# Fitting a minibinder to the edge of a YncE sheet

The surface in question lies along an exposed β-strand near the N-terminus of a bacterial YncE family protein, and spreads onto neighboring strands and loops. A 68-residue minibinder pairs its second strand with this edge, while its first strand and second helix cover the ground on either side. The structures and outcomes described here are all predictions, with nothing measured at the bench.

Target sequence: MYAQSLFKIDIDAGTSELVMNTTLRPRHLNVTEDGKTLYMTVSSANTIYKIDTETDEIVDEVSPGLEPRSVTLSPDETALYVVNYNEATVSKIRTSDMTVIQKVNVDADPIGIDYDPVTNTVWVACYNGAIYVFDDQSTPL

Starting binder: GVRVNRAAHKGNTVFVLLETYDPKNPKIDPEAIESFMSVLDQLSGKEREKFLKVLKPIVEEMEKKYGN

In silico complex, binder last:
């Protein structure tokens, strides 16, 4: 039987806590610097969940596009950037209300995304070897 | 079996997503390996030892719950 479980491990205390169980296949986790918020990408549900790590509750969600996979956070954590694998797009999401505020086209099958805080650019890798670079200065769609 | 799908580390906390898999037909996901190794690299030797000591029983418990 296929099952997935998310655990939170406290290293110093040597303890673990079950956060949630799911029958879906999450594909990516992002945690904020203060450790209080976790973003979990569930490709099969076309959803990114925002999880409060102190209560272990899903407090918000967004549908960024088709088959979201890799996600990165901006350095100030006001935005998420997600590749939508089955749509050949990247979505920029405002984290305060989990709203898609920009969506841009890339090449087929985008599989990787990362934010370069030195240059304030977003780098997207596509399966065919293409690499897209976007300036993170609120570029309009 | 049970394996790590994804992991994320911040400060004193590691979030670990564990999944069941068929050991006769494993589908190896390089991103899962990279995710886990990245967390291990971020931890000190003492932190790594503590983390793995916690992780092993929860993997075993999940294998017991969802095993044949």
């Amino acid at each position: 039987m296929y099952a997935q479980s998310l655990f939170k491990i406290d290293i110093d205390a040597g303890t673990s806590e079950l956060v949630m169980n799911t029958t879906l296949r999450p594909r990516h986790l992002n945690v904020t610097e203060d450790g209080k918020t976790l973003y979990m990408t569930v490709s099969s549900a076309n959803t990114i969940y925002k999880i409060d790590t102190e209560t272990d509750e899903i407090v918000d969600e967004v549908s960024p596009g088709l088959e979201p996979r890799s996600v990165t956070l901006s350095p100030d954590e006001t935005a998420l950037y997600v590749v939508n694998y089955n749509e050949a797009t990247v979505s920029k999401i405002r984290t305060s209300d989990m709203t898609v505020i920009q969506k841009v086209n890339v090449d087929a099958d985008p599989i990787g995304i990362d934010y370069d805080p030195v240059t304030n650019t977003v780098w997207v890798a596509c399966y065919n070897g293409a690499i897209y670079v976007f300036d993170d200065q609120s570029t309009p769609l | 079996g049970v394996r790590v799908n994804r992991a994320a580390h911040k400060g004193n906390t590691v979030f670990v997503l564990l999944e069941t898999y068929d050991p006769k037909n494993p589908k190896i996901d390089p991103e899962a390996i990279e995710s886990f190794m990245s967390v291990l690299d971020q931890l000190s030797g003492k932190e790594r030892e503590k983390f793995l000591k916690v992780l092993k029983p929860i993997v075993e418990e999940m294998e017991k719950k969802y095993g044949n």

Each candidate carries replacements in the binder and is compared with the template, meaning the best design so far.

1. Is L17→D a predicted upgrade or downgrade for binding? An upgrade. On the binder's second strand, leucine rests against target L6 and P26. Aspartate gives up L6, keeps P26 and hydrogen bonds to target Q4, while binder N5 switches its hydrogen bond from Q4 to target R25. This partly polar patch seems to suit a polar side chain. The candidate becomes the template.

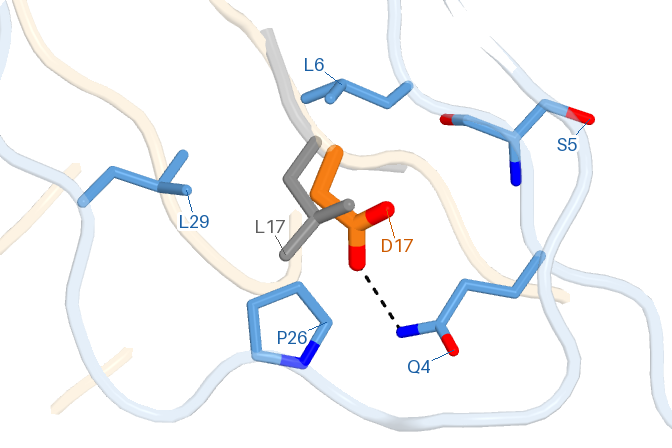
L17→D near target Q4, L6 and P26, with the old side chain in gray, the new one in orange and target residues in blue. Each close-up shows one of several predicted models, with close polar atoms joined by dashes; a bond that most other predictions lack is treated as absent in the text.

2. How does T20→W stack up against the template on predicted binding? Roughly level. At the end of the second strand, threonine hydrogen bonds to the backbone of target M1 and A3. Tryptophan retains only the backbone pairing with A3, which may be what matters here. The template keeps T20.

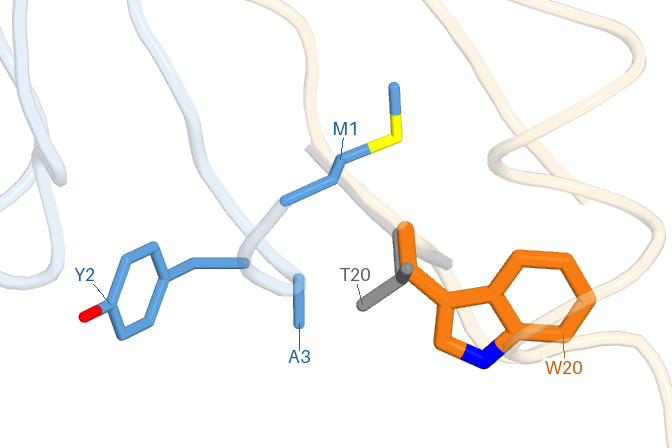
T20→W beside target M1, Y2 and A3.

3. Does V54→T model as a stronger binder, a weaker one or no change? No change. Valine, on the second helix, touches target I9, G14 and S16. Threonine has nearly the same shape and trades S16 for T15, so the site appears to tolerate a hydroxyl. Valine stays.

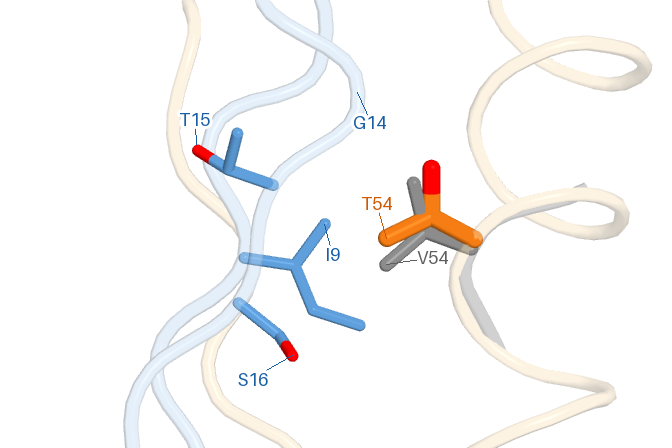
V54→T among target I9, G14, T15 and S16.

4. Are A7→V and V16→N together an upgrade or a downgrade? A predicted downgrade. Binder position 7 only grazes target L29 either way, and position 16 keeps its backbone pairing with target F7. The contacts don't explain the drop. Asparagine generally suits a strand less well than valine, but neither replacement is tested alone.

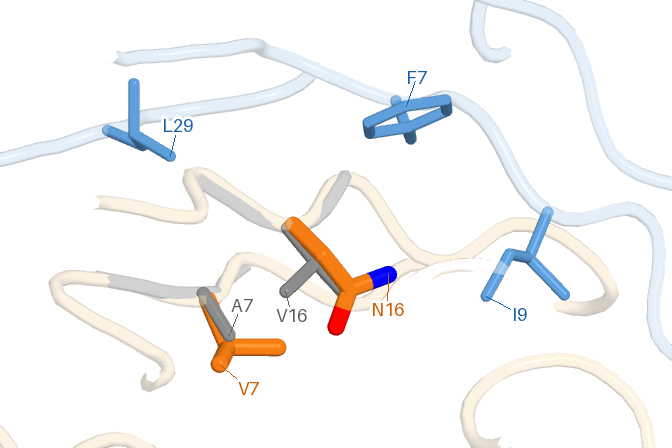
A7→V and V16→N with target F7, I9 and L29.

5. Where does L18→Y stand against the template? Behind it in predicted binding. Both side chains, on the second strand, lie against target F7, and the backbone still pairs with target S5. However, binder M62 loses touch with target A3, so the larger ring may be disturbing the neighboring helix.

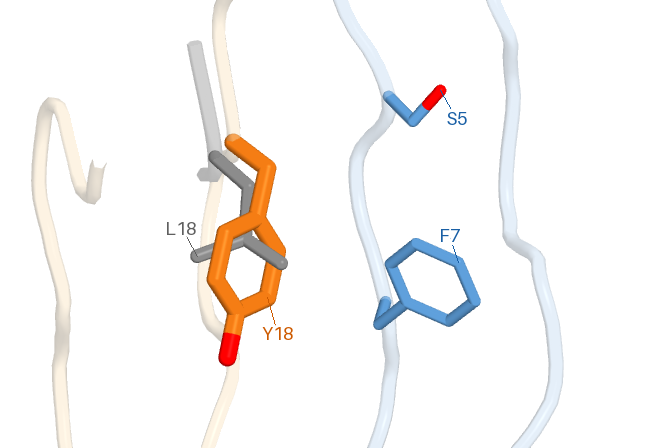
L18→Y next to target S5 and F7.

6. Which bin takes N5→L with L18→N: stronger, weaker or no change? Much weaker, the prediction says. On the first strand, leucine still touches target R25 but cannot make asparagine's hydrogen bonds to R25 and the P26 backbone. At binder position 18, asparagine loses contact with target F7. Polar and nonpolar side chains have each landed where the other seems to fit, though their shares of the damage are unknown.

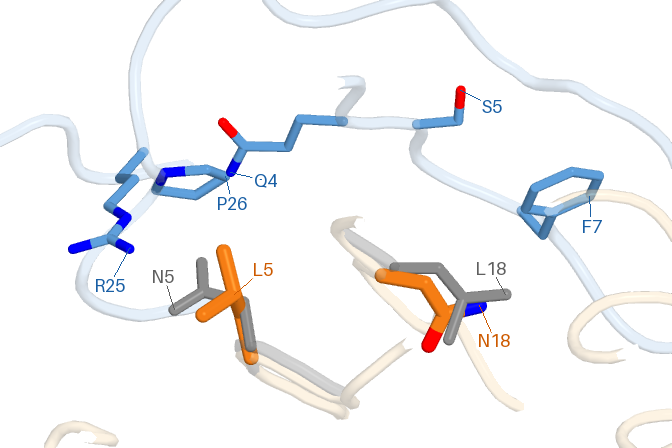
N5→L and L18→N with target S5, F7, R25 and P26.

7. Is D17→N expected to be an upgrade or a downgrade? Neither, just a sideways move. Asparagine stays against target P26 and exchanges the hydrogen bond to Q4 for one to the target's S5 backbone. The negative charge therefore looks dispensable. The template keeps D17.

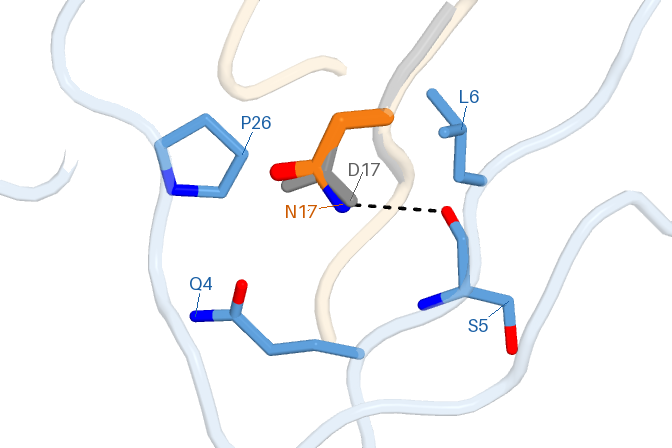
D17→N near target Q4, S5 and P26.

8. How does A7→M with F15→I compare on predicted binding? Ahead of the template. Methionine, like alanine, only brushes target L29. On the second strand, isoleucine keeps phenylalanine's contacts with target K8, V31 and L38 but lets go of V19 and T53. Nearby, binder A8 meets target N30, T13 meets target G35, and K10 forms a salt bridge with target E77, although D17 loses its hydrogen bond to Q4. A smaller, strand-friendly side chain may let the hairpin settle better, but the credit belongs to the pair. Both replacements enter the template.

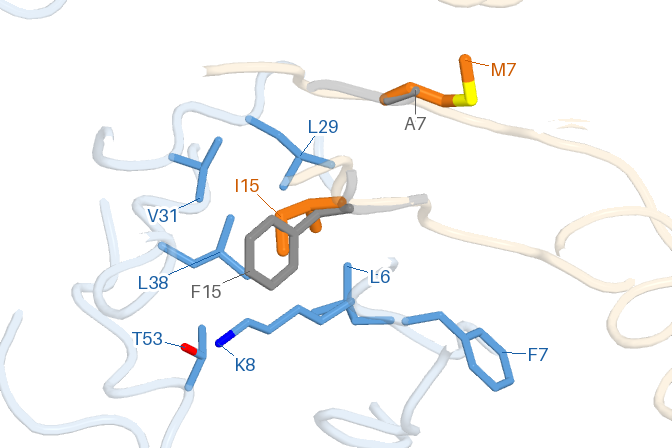
A7→M and F15→I with target K8, L29, V31, L38 and T53.

9. Is K10→R with E31→W predicted to bind more strongly, more weakly or about the same? About the same. Near the hairpin turn, arginine keeps lysine's salt bridge to target E77, adds one to E33 and hydrogen bonds to the target's P75 backbone. On the first helix, tryptophan replaces a salt bridge to target R27 with simple contact. The effects could cancel or both be small, and neither replacement is kept.

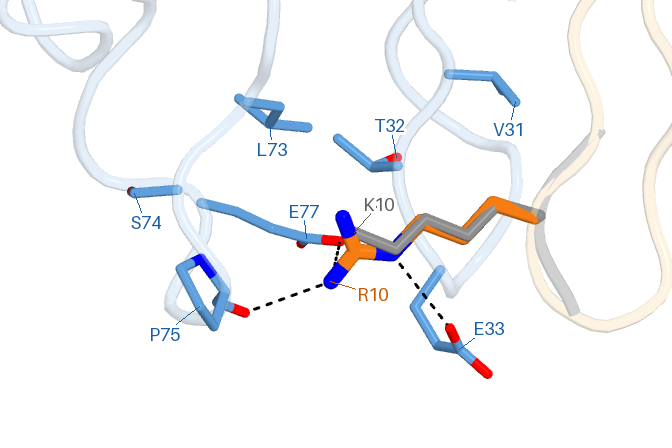
K10→R near target E33, P75 and E77.

10. Upgrade or downgrade for N12→G? The prediction is a sideways move. In the hairpin turn, asparagine hydrogen bonds to target D10 and the backbone of I11 and D12. Glycine keeps only the backbone pairing with I11. Those side-chain bonds may be worth little, or glycine's ease in turns may compensate.

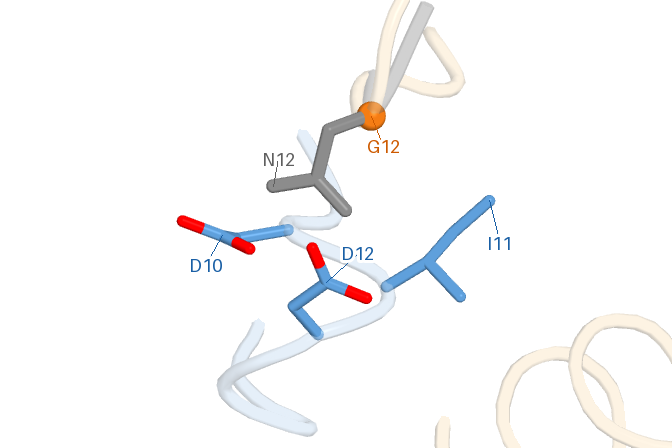
N12→G beside target D10, I11 and D12.

11. How does S44→T measure up to the template? Roughly level in modelled binding. Neither residue makes lasting contact with the target from this binder loop, so an extra methyl group has little obvious way to help.

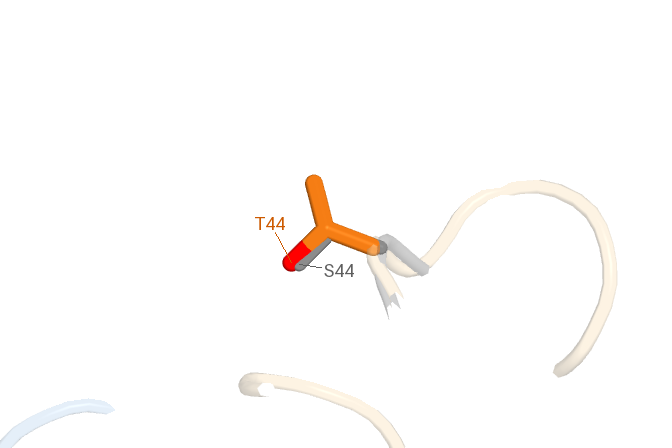
S44→T, with no target residue close enough to be drawn.

12. Where does N12→T with T20→D fall: stronger, weaker or unchanged? Unchanged, as computed. Threonine in the turn still touches target D12 but loses asparagine's side-chain hydrogen bonds. Aspartate likewise drops the old threonine's bonds to target M1 and A3. Backbone pairing with target I11 and A3 survives, again suggesting that it matters more than these side chains.

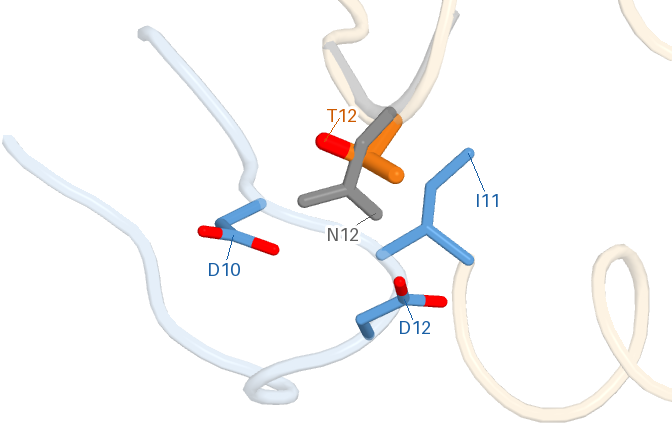
N12→T beside target D10, I11 and D12.

13. Does D17→S upgrade or downgrade predicted binding? Neither. In the current template, aspartate touches target Q4, L6 and P26 without a hydrogen bond. Little serine gives up that packing and hydrogen bonds to Q4, apparently an even trade.

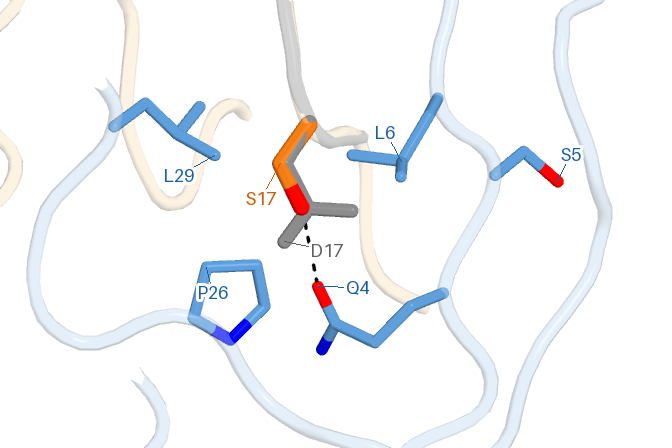
D17→S near target Q4, L6 and P26.

14. How does D17→E with V54→I fare against the template? Roughly level in predicted binding. Glutamate keeps target L6 and P26 and hydrogen bonds to Q4. On the helix, isoleucine holds target I9 and G14 but loses T15 and S16, so its extra bulk buys no wider coverage.

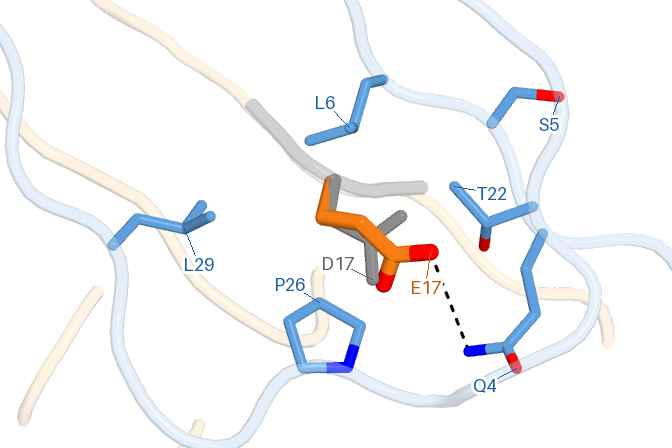
D17→E near target Q4, L6, T22 and P26.

15. Stronger, weaker or no change for K10→R with D17→T? No predicted change. Arginine again adds target E33 and the P75 backbone to lysine's partners. Threonine keeps target L6 and P26 but loses Q4. Binder position 17 seems to accept yet another polar residue, and the template stands.

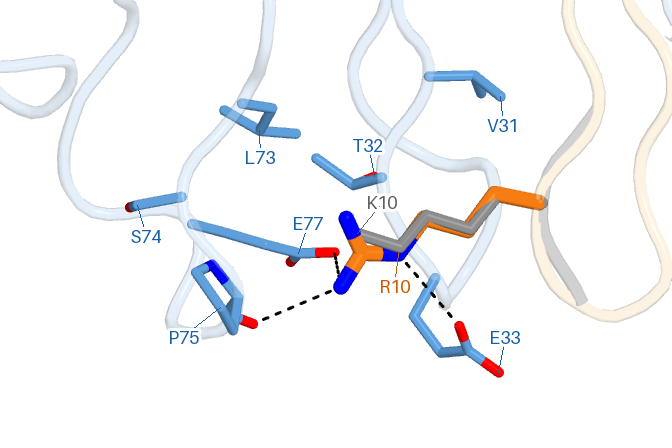
K10→R with target V31, E33, P75 and E77.

16. Is L18→K an upgrade or a downgrade? A downgrade in predicted binding. Lysine keeps the backbone pairing and the contact with target F7, and also touches target S5, which binder M62 now loses. Touching F7 appears not to be enough: leucine's compact, nonpolar shape probably fits better between that ring and the binder's helix.

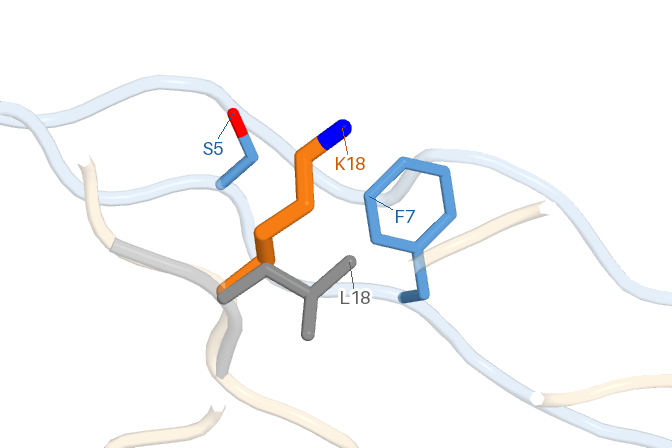
L18→K next to target S5 and F7.

17. How does K10→R with E19→V stack up? Roughly level with the template, by prediction. Arginine makes the same added links to target E33 and P75. On the second strand, valine merely touches target Q4, losing glutamate's hydrogen bond to it and the salt bridge to target R25. Gains and losses may offset each other, and neither replacement is adopted.

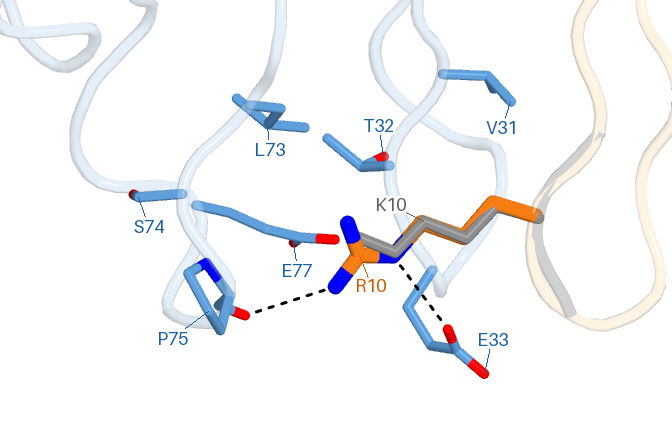
K10→R alongside target T32, E33, P75 and E77.

The best design overall carries A7→M, F15→I and L17→D. Its interface is modelled with confidence, and it is predicted to bind better than the starting design.

Final binder: GVRVNRMAHKGNTVIVDLETYDPKNPKIDPEAIESFMSVLDQLSGKEREKFLKVLKPIVEEMEKKYGN

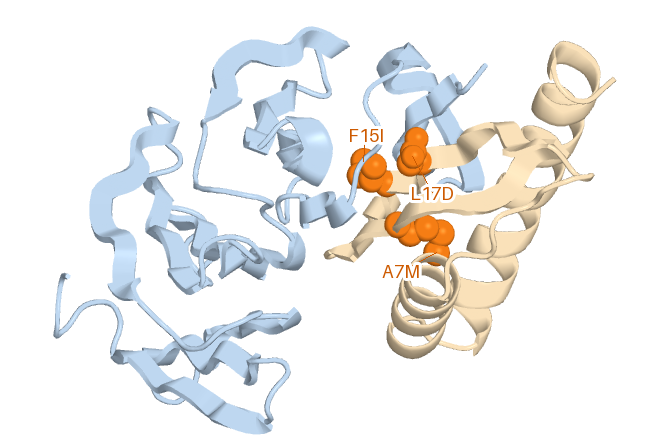
The final complex, with the target in pale blue, the binder in pale orange and the side chains that differ from the start as orange spheres.

What does this target want? The predictions favor a strand whose backbone, at binder positions 12, 14, 16, 18 and 20, pairs with target I11, I9, F7, S5 and A3. Alongside it, binder F51, V54 and I58 provide largely nonpolar cover for target I9 and F7. Leucine is favored at binder position 18, where tyrosine and lysine each set the design back. Position 17 does better with aspartate than leucine, and other polar residues do about as well. Isoleucine at 15, against target V31 and L38, is favored together with methionine at 7.

Around the rim, the favored design puts binder N5, E19, D29 and E31 near target R25 and R27, and K10 near the acidic E33 and E77. Arginine at 10 adds bonds but brings no predicted gain in any pairing tried, while the side chains at 12, 20 and 44 look flexible in identity. The predictions argue against V16→N combined with A7→V, and most strongly against giving up both the hydrogen bonds of N5 and the nonpolar fit of L18.